User: The target is an actinomycete Rieske (2Fe-2S) iron-sulphur domain protein.

Target sequence: MPLCRVGELAPGEMRRVVREDGPPLAVYNVDGVFHATDDTCTHARASLTEGDLDGCEVVCPVHMGAFDVRSGEPLCFPVTRALRTYEVAVEDGVVWALDSAPARS

Starting nanobody, numbered sequentially like the target: EVQLVESGGGTVQPGGSLRLSCEVSGTTLKILSMGWDRQAPGKQRELVATIRYSGKKIYADSVKGRFAISRDKDKNTVYLEMNNLKPEDTAVYYCDVFLFDPATREGTQSWGQGTQVTVSS

Modelled complex:
């Protein structure tokens, strides 16, 4: 599914991507490399893209838990369960989330 | 079973320095962060410092500029250099680690037994 155009998301920025038939996704630009995860924090029903992105770490706005957006790994309490990550491809200036086999689910 | 072995506590005068160390063993799980908490008598345990797998360091406001966290990845050891110590720093200091199990995709926090730091005037 398309997430954004390359030029729409600067390094250090992230964006929520709403879809019709599932939970929203998050796309992140980490130093020119795009990553994608579920947007919903695994600890609480909070949008990660409403929090802060600091390098490769997204900080949930509700309980200040953090994840590595590249791997989905939880980095500190209170979050303990990893995010689902999605493989990303860039084609013709569009960033895509690939429907690949689960990497960490 | 994970084991955390703390050392370096003791009694010092105000303005003194101590260096805590904590060696982590008994696990093959990925260490996502290592750090130090402290608890003074009658108070809640509080974060002192943590170092993320990425190398990012986080300090409590009360210790910024005085304490420095570091690690030795080869030894799975985390250090806390404590300088310009104050009576308010008196507490039991606990090493902590956050371990990630790739099979369950969950993290678990573990603490050591603690080492006493006393700053007496």
């Amino acid at each position: 599914m398309p997430l954004c155009r390359v030029g729409e998301l600067a390094p250090g920025e992230m964006r929520r991507v709403v879809r019709e038939d599932g939970p929203p996704l998050a796309v992140y630009n980490v130093d020119g490399v795009f990553h994608a995860t579920d947007d919903t924090c695994t600890h609480a029903r909070a949008s990660l893209t409403e929090g802060d992105l600091d390098g490769c770490e997204v900080v949930c706005p509700v309980h200040m838990g953090a994840f590595d957006v590249r791997s989905g790994e939880p980095l500190c309490f209170p979050v303990t369960r990893a995010l689902r990550t999605y493989e990303v491809a860039v084609e013709d200036g569009v960033v895509w989330a690939l429907d690949s086999a689960p990497a960490r689910s | 079973e994970v084991q955390l072995v703390e050392s370096g506590g003791g009694t010092v005068q105000p303005g003194g320095s101590l260096r805590l160390s904590c060696e982590v063993s008994g696990t093959t799980l990925k260490i996502l962060s290592m750090g130090w908490d402290r608890q003074a008598p009658g108070k809640q345990r509080e974060l002192v410092a943590t170092i993320r797998y990425s190398g990012k360091k986080i300090y409590a406001d009360s210790v910024k500029g005085r304490f420095a966290i570091s690690r030795d990845k080869d030894k799975n050891t985390v250090y806390l250099e404590m300088n310009n110590l104050k009576p308010e720093d008196t507490a039991v200091y606990y090493c902590d680690v956050f371990l990630f199990d790739p099979a369950t995709r969950e993290g678990t926090q573990s603490w050591g037994q603690g080492t006493q730091v006393t700053v007496s005037s």

Reply: All structures and binding effects here are computed from a model's assessment of the interface, not measured.

User: What happens when the binder's Ser54 changes to Tyr?

Reply: Ser54, in CDR2, only grazes the target's Glu57. Predicted affinity increases greatly, and this becomes the working design. Tyr54 packs against the target's Cys56 and Leu75 and hydrogen bonds to Glu57, probably filling space that serine leaves empty. The binder's Ser33 and Tyr53 also gain hydrogen bonds.

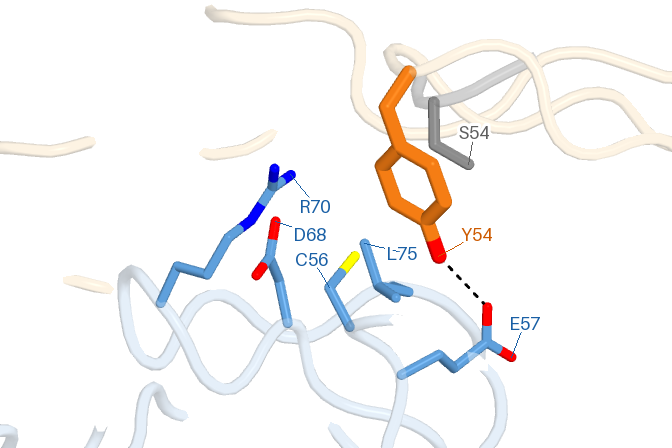
Ser54 to Tyr near the target's Cys56, Glu57 and Leu75, with the old side chain gray, the new one orange and target residues blue. Only one of the repeated predictions is pictured each time, with dashes for its possible hydrogen bonds; only those that persist from model to model count as bonds in the text.

User: What about the neighboring Tyr53 to Lys?

Reply: Tyr53 hydrogen bonds to the target's Asp68 and rests on Leu75. The change is predicted to impair binding and is dropped. Lys53 forms a salt bridge with the target's Glu73, which apparently does not repay the loss of tyrosine's contacts.

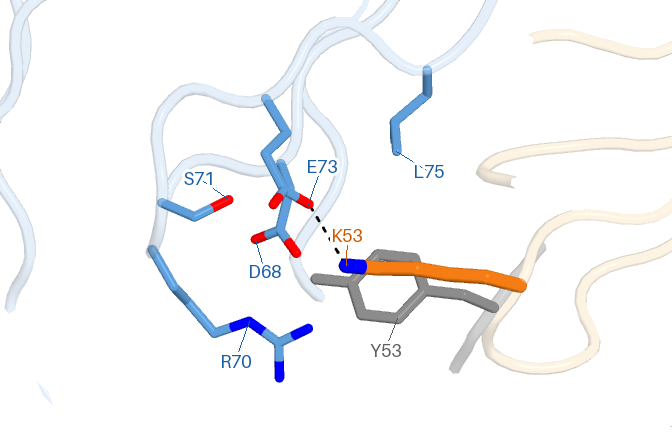
Tyr53 to Lys, with the target's Asp68, Glu73 and Leu75.

User: Suppose Tyr53 to Lys comes with Leu32 to Asn and Glu106 to Ile?

Reply: Besides Tyr53's contacts, Leu32 in CDR1 packs against the target's Glu73 and Pro74, and Glu106 in CDR3 against Arg81. Predicted affinity increases, so all three changes enter the working design. Asn32 hydrogen bonds to Glu73 and the Pro74 backbone while touching Leu75. Lys53 again pairs with Glu73, and Ile106 stays against Arg81. Since Lys53 alone is unfavorable, the gain probably involves Asn32, Ile106 or both.

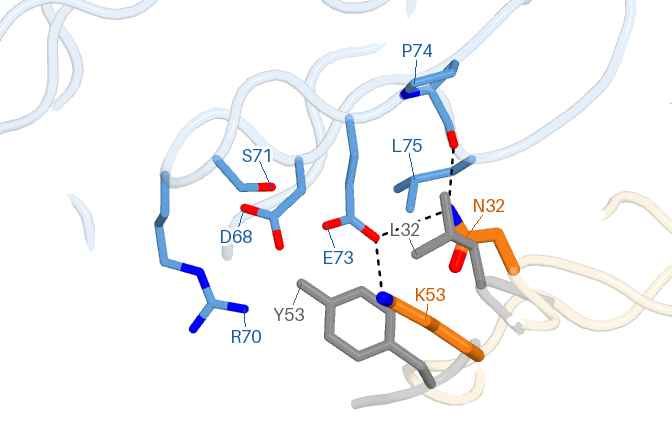
Tyr53 to Lys and Leu32 to Asn, with the target's Asp68, Glu73, Pro74 and Leu75.

User: How do Asn32 to Ser, Phe98 to Met and Ile106 to Pro fare together?

Reply: Asn32 bonds to the target's Glu73 and Pro74, Phe98 in CDR3 lies along Pro74 through Phe77, and Ile106 meets Arg81. This variant is far less likely to bind, by the model, and is discarded. It has no reliable docked position. Shorter reach, a lost ring or proline's backbone constraint could each contribute.

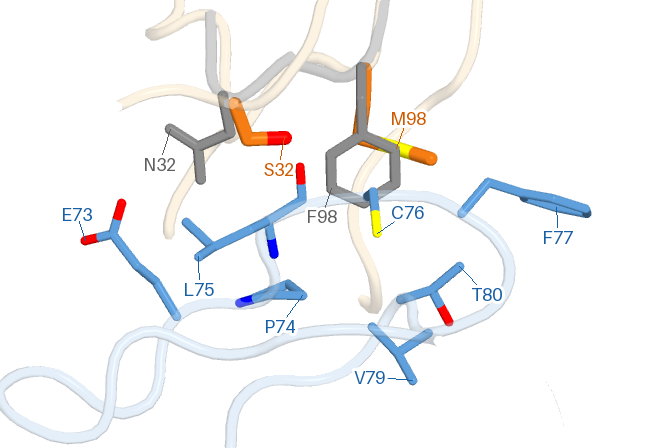
Phe98 to Met and Asn32 to Ser, overlaid on the earlier pose beside the target's Glu73 through Phe77.

User: And Phe98 to Ile by itself?

Reply: The ring covers the target's Pro74, Leu75, Cys76 and Phe77. Predicted affinity decreases sharply, so Phe98 stays. Ile98 reaches only Cys76 and Phe77, and the binder's Ser33 loses its bond to the Leu75 backbone. Being hydrophobic seems insufficient: a short, branched side chain cannot cover the same stretch.

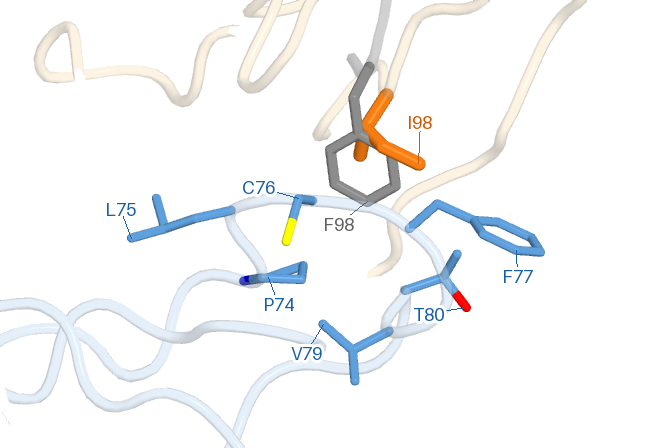
Phe98 to Ile, with the target's Pro74 through Phe77.

User: What comes of Arg52 to Tyr, Arg105 to Lys and Ile106 to Pro?

Reply: Arg52 in CDR2 forms a salt bridge with the target's Glu57 and packs against Leu75 and Cys76. Arg105 in CDR3 bonds to the backbone of Ser71, Ala82 and Leu83, while Ile106 touches Arg81. The set is predicted to impair binding severely and is rejected. The model cannot place it confidently. Losing arginine's charge at 52 or its branched, hydrogen-bonding tip at 105 may matter, as may proline.

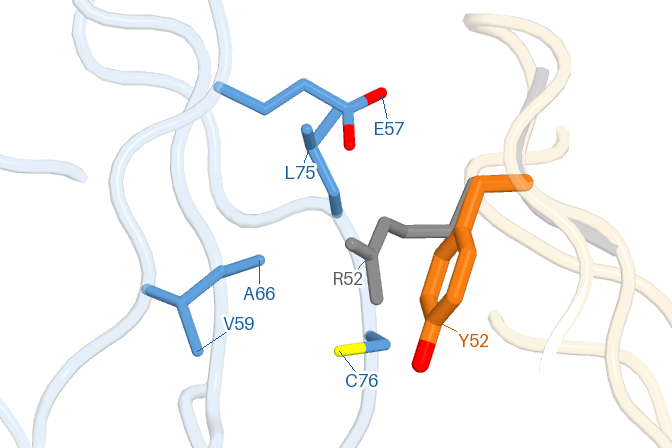
Arg52 to Tyr, overlaid on the earlier pose near the target's Glu57, Leu75 and Cys76.

User: What does Phe100 to Tyr do?

Reply: Phe100, in CDR3, sits against the target's Glu73, Pro74 and Ala82. Predicted affinity is essentially unchanged, and the working design keeps Phe. Tyr100 still covers Glu73 and Pro74, though not Ala82. The shared ring probably does the useful work, since the hydroxyl finds no partner.

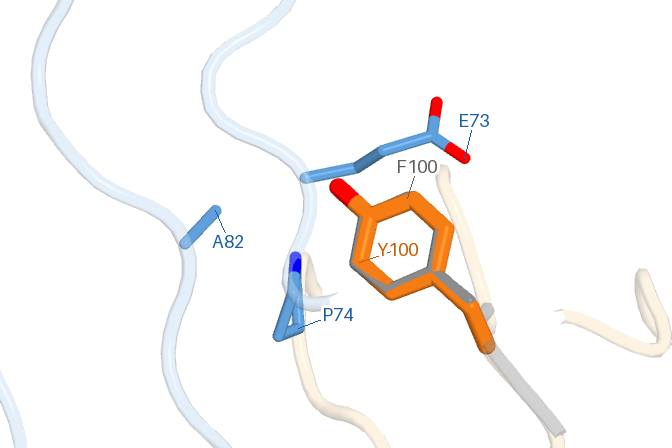
Phe100 to Tyr, with the target's Glu73, Pro74 and Ala82.

User: How about Phe98 to Met, Phe100 to Lys and Gly107 to Ser?

Reply: Both rings touch the target's Pro74, and Gly107 in CDR3 bonds backbone to backbone with Thr80. By the model, the variant is much less likely to bind, so it is set aside. No dependable pose emerges. Removing both rings may strip too much packing, or a side chain at 107 may crowd the backbone pairing.

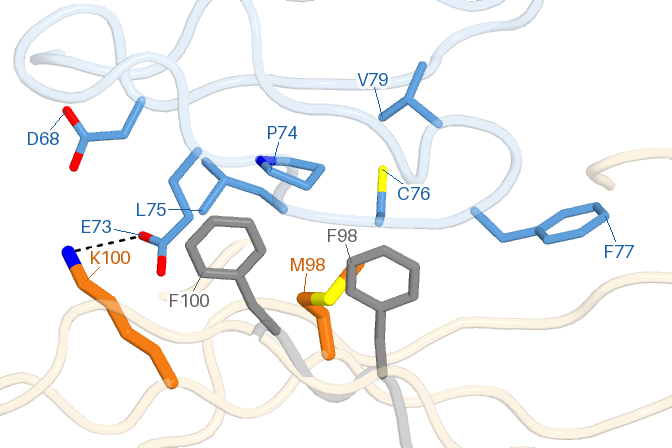
Phe98 to Met and Phe100 to Lys, with the target's Glu73 through Phe77.

User: What if Tyr54 changes to Phe, Lys56 to Arg and Phe100 to Gln?

Reply: Tyr54 now packs against the target's Cys56, Glu57 and Asp68 and hydrogen bonds to Asp68 and Arg70. Lys56 in CDR2 pairs with the target's Asp54, and Phe100 covers Glu73, Pro74 and Ala82. Predicted affinity decreases steeply, and none is kept. Arg56 preserves the salt bridge, but Phe54 lacks the hydrogen bonds and Gln100 touches only Glu73. The missing hydroxyl and ring are plausible causes, though this step cannot separate them.

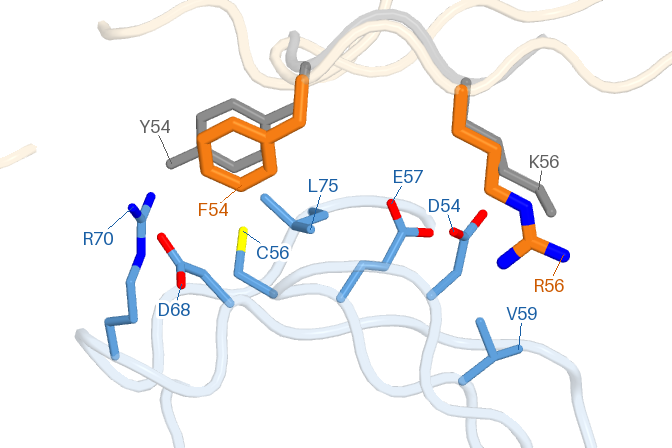
Tyr54 to Phe and Lys56 to Arg, with the target's Asp54, Cys56, Asp68 and Arg70.

User: And Asn32 to Val, Lys53 to Asp and Tyr54 to Ser?

Reply: Asn32 and Lys53 both engage the target's Glu73, while Tyr54 bonds to Asp68 and Arg70. Together the changes are predicted to impair binding greatly, and the working design stands. Val32 touches only Leu75, Asp53 holds no lasting contact, and Ser54 just brushes Glu57. The lost hydrogen bonds and packing probably count, and aspartate may be repelled by this acidic surface.

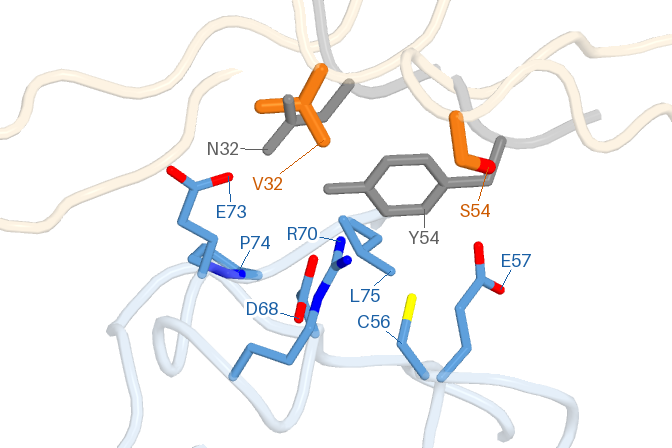
Tyr54 to Ser and Asn32 to Val, with the target's Glu57, Asp68, Arg70 and Leu75.

User: What follows from Arg52 to Tyr, Lys56 to Tyr and Phe98 to Ile?

Reply: Arg52 and Lys56 pair with the target's Glu57 and Asp54 respectively, and Phe98 spans Pro74 through Phe77. There is a large decrease in predicted affinity, so these are left behind. The binding position is too uncertain to give contacts. Ile98 is already costly alone, so the price of removing the positive charges remains unclear.

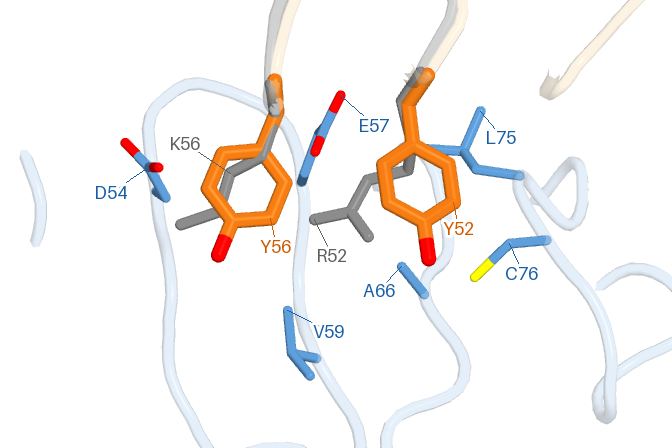
Arg52 to Tyr and Lys56 to Tyr, overlaid on the earlier pose by the target's Asp54 and Glu57.

User: What is the effect of Gln109 to Lys?

Reply: Gln109, in CDR3, leans on the target's Phe77. The variant is about as likely to bind, by the model, and Gln remains. Lys109 makes the same contact, suggesting that either long side chain can rest on the ring.

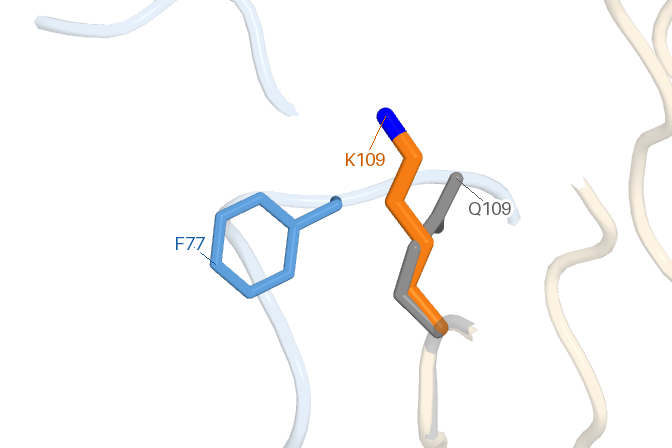
Gln109 to Lys beside the target's Phe77.

User: What about Asn32 to Ile alone?

Reply: Asn32 bonds to the target's Glu73 and the Pro74 backbone, and touches Leu75. The change is predicted to impair binding strongly and is not adopted. Ile32 keeps only the Leu75 contact, and the binder's Ser33 loses its bond to that residue's backbone. This isolates position 32, where asparagine's amide seems to supply bonds that a hydrocarbon side chain cannot.

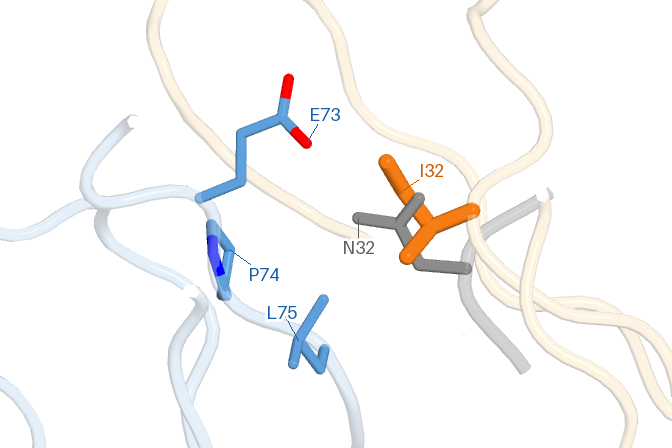
Asn32 to Ile, with the target's Glu73, Pro74 and Leu75.

User: How do Asn32 to Val, Lys56 to His and Phe98 to Tyr turn out?

Reply: Asn32 and Phe98 share the target's Pro74 and Leu75, and Lys56 pairs with Asp54. Predicted affinity decreases greatly, so nothing carries forward. Val32 loses asparagine's hydrogen bonds, and His56 replaces the salt bridge with a hydrogen bond. Tyr98 leaves Pro74 but bonds to the target's Val79 backbone. Val32 is a suspect given its likeness to Ile32, so Tyr98 cannot be judged separately.

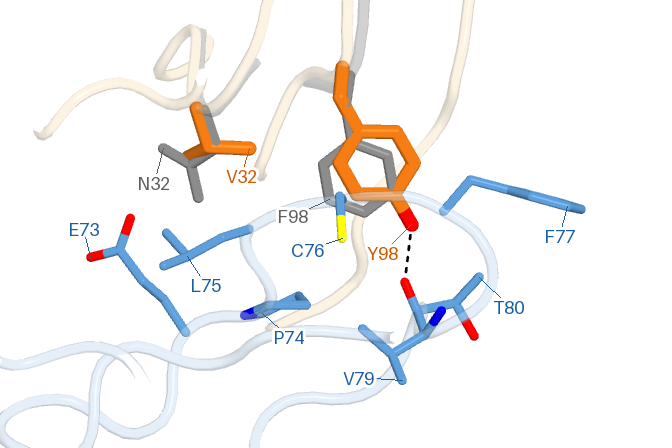
Phe98 to Tyr and Asn32 to Val, with the target's Glu73 through Phe77 and Val79.

User: And Lys53 to Arg?

Reply: Lys53 has a salt bridge to the target's Glu73. Predicted affinity holds roughly level, and the working design retains Lys. Arg53 has no persistent target contact, so that bridge appears dispensable, at least while the positive charge remains.

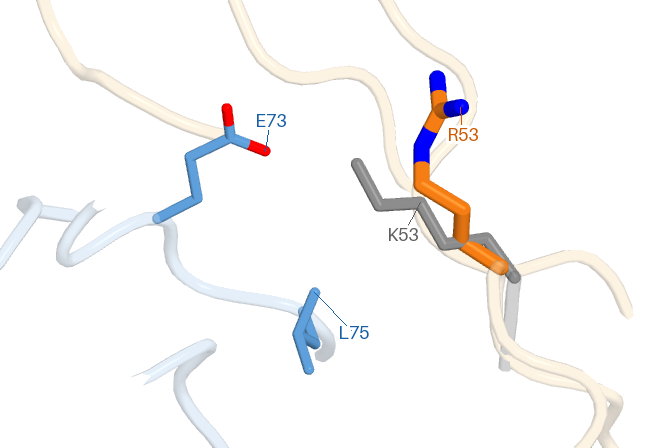
Lys53 to Arg, with the target's Glu73 and Leu75.

User: What happens with Lys56 to Asn, Phe100 to Lys and Gly107 to Lys?

Reply: Lys56 pairs with the target's Asp54, Phe100 covers Glu73, Pro74 and Ala82, and Gly107 bonds to the Thr80 backbone. The model rates this variant far less likely to bind, and it is dropped. It settles into no trustworthy pose. A lost salt bridge, a lost ring and added bulk near Thr80 are all possible reasons.

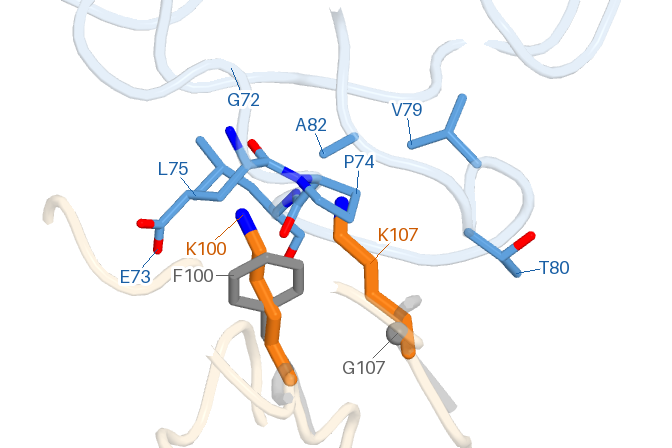
Phe100 to Lys and Gly107 to Lys, overlaid on the earlier pose near the target's Glu73, Pro74, Thr80 and Ala82.

User: What does Lys30 to Tyr do?

Reply: Lys30, in CDR1, forms a salt bridge with the target's Glu73. The change is predicted neither to improve nor to impair binding appreciably, so Lys stays. Tyr30 hardly reaches Glu73, but the binder's Asn32 and Lys53 still engage it, which may make Lys30 redundant.

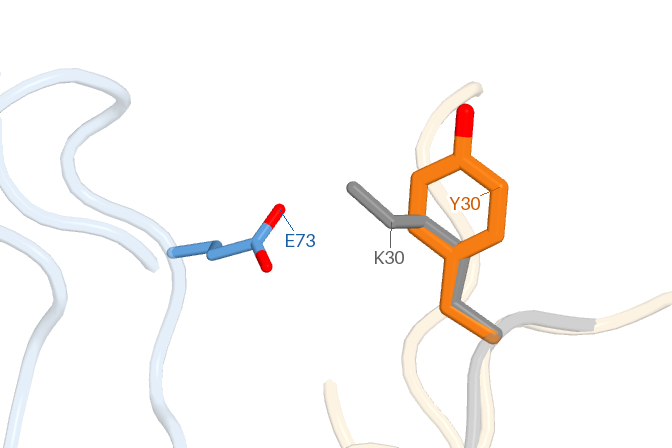
Lys30 to Tyr beside the target's Glu73.

User: Which design is best overall?

Reply: The working design from the third step, carrying Leu32 to Asn, Tyr53 to Lys, Ser54 to Tyr and Glu106 to Ile. Its predicted affinity is far above the start's, though the modelled interface is only moderately confident.

Final sequence: EVQLVESGGGTVQPGGSLRLSCEVSGTTLKINSMGWDRQAPGKQRELVATIRKYGKKIYADSVKGRFAISRDKDKNTVYLEMNNLKPEDTAVYYCDVFLFDPATRIGTQSWGQGTQVTVSS

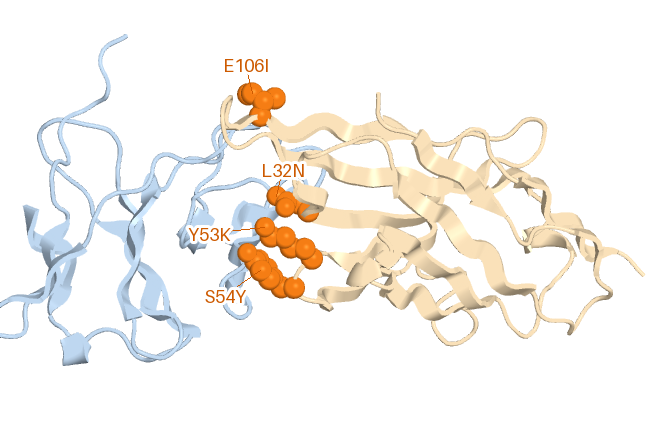
The whole final complex, target pale blue and binder pale orange, with side chains that differ from the start as orange spheres.

User: What does this target want from a binder?

Reply: The predictions favor a close fit along the target's loop from Glu73 to Phe77, with Phe at binder position 98 for broad coverage and Asn at 32 for hydrogen bonds. They also favor Tyr at binder position 54, reaching the target's Cys56, Asp68 and Arg70. Single changes support each of these choices.

With less certainty, they favor an aromatic ring at binder position 100, positive charges at 52 and 56 facing the target's Glu57 and Asp54, and Arg105 and Gly107 bonding to the target's backbone. Binder positions 30, 53 and 109 tolerate some substitution.

They argue against Ile at 32 or 98 and Ser at 54. Proline at 106, larger residues at 107 and nonaromatic ones at 100 also look risky, though these appear only alongside other changes.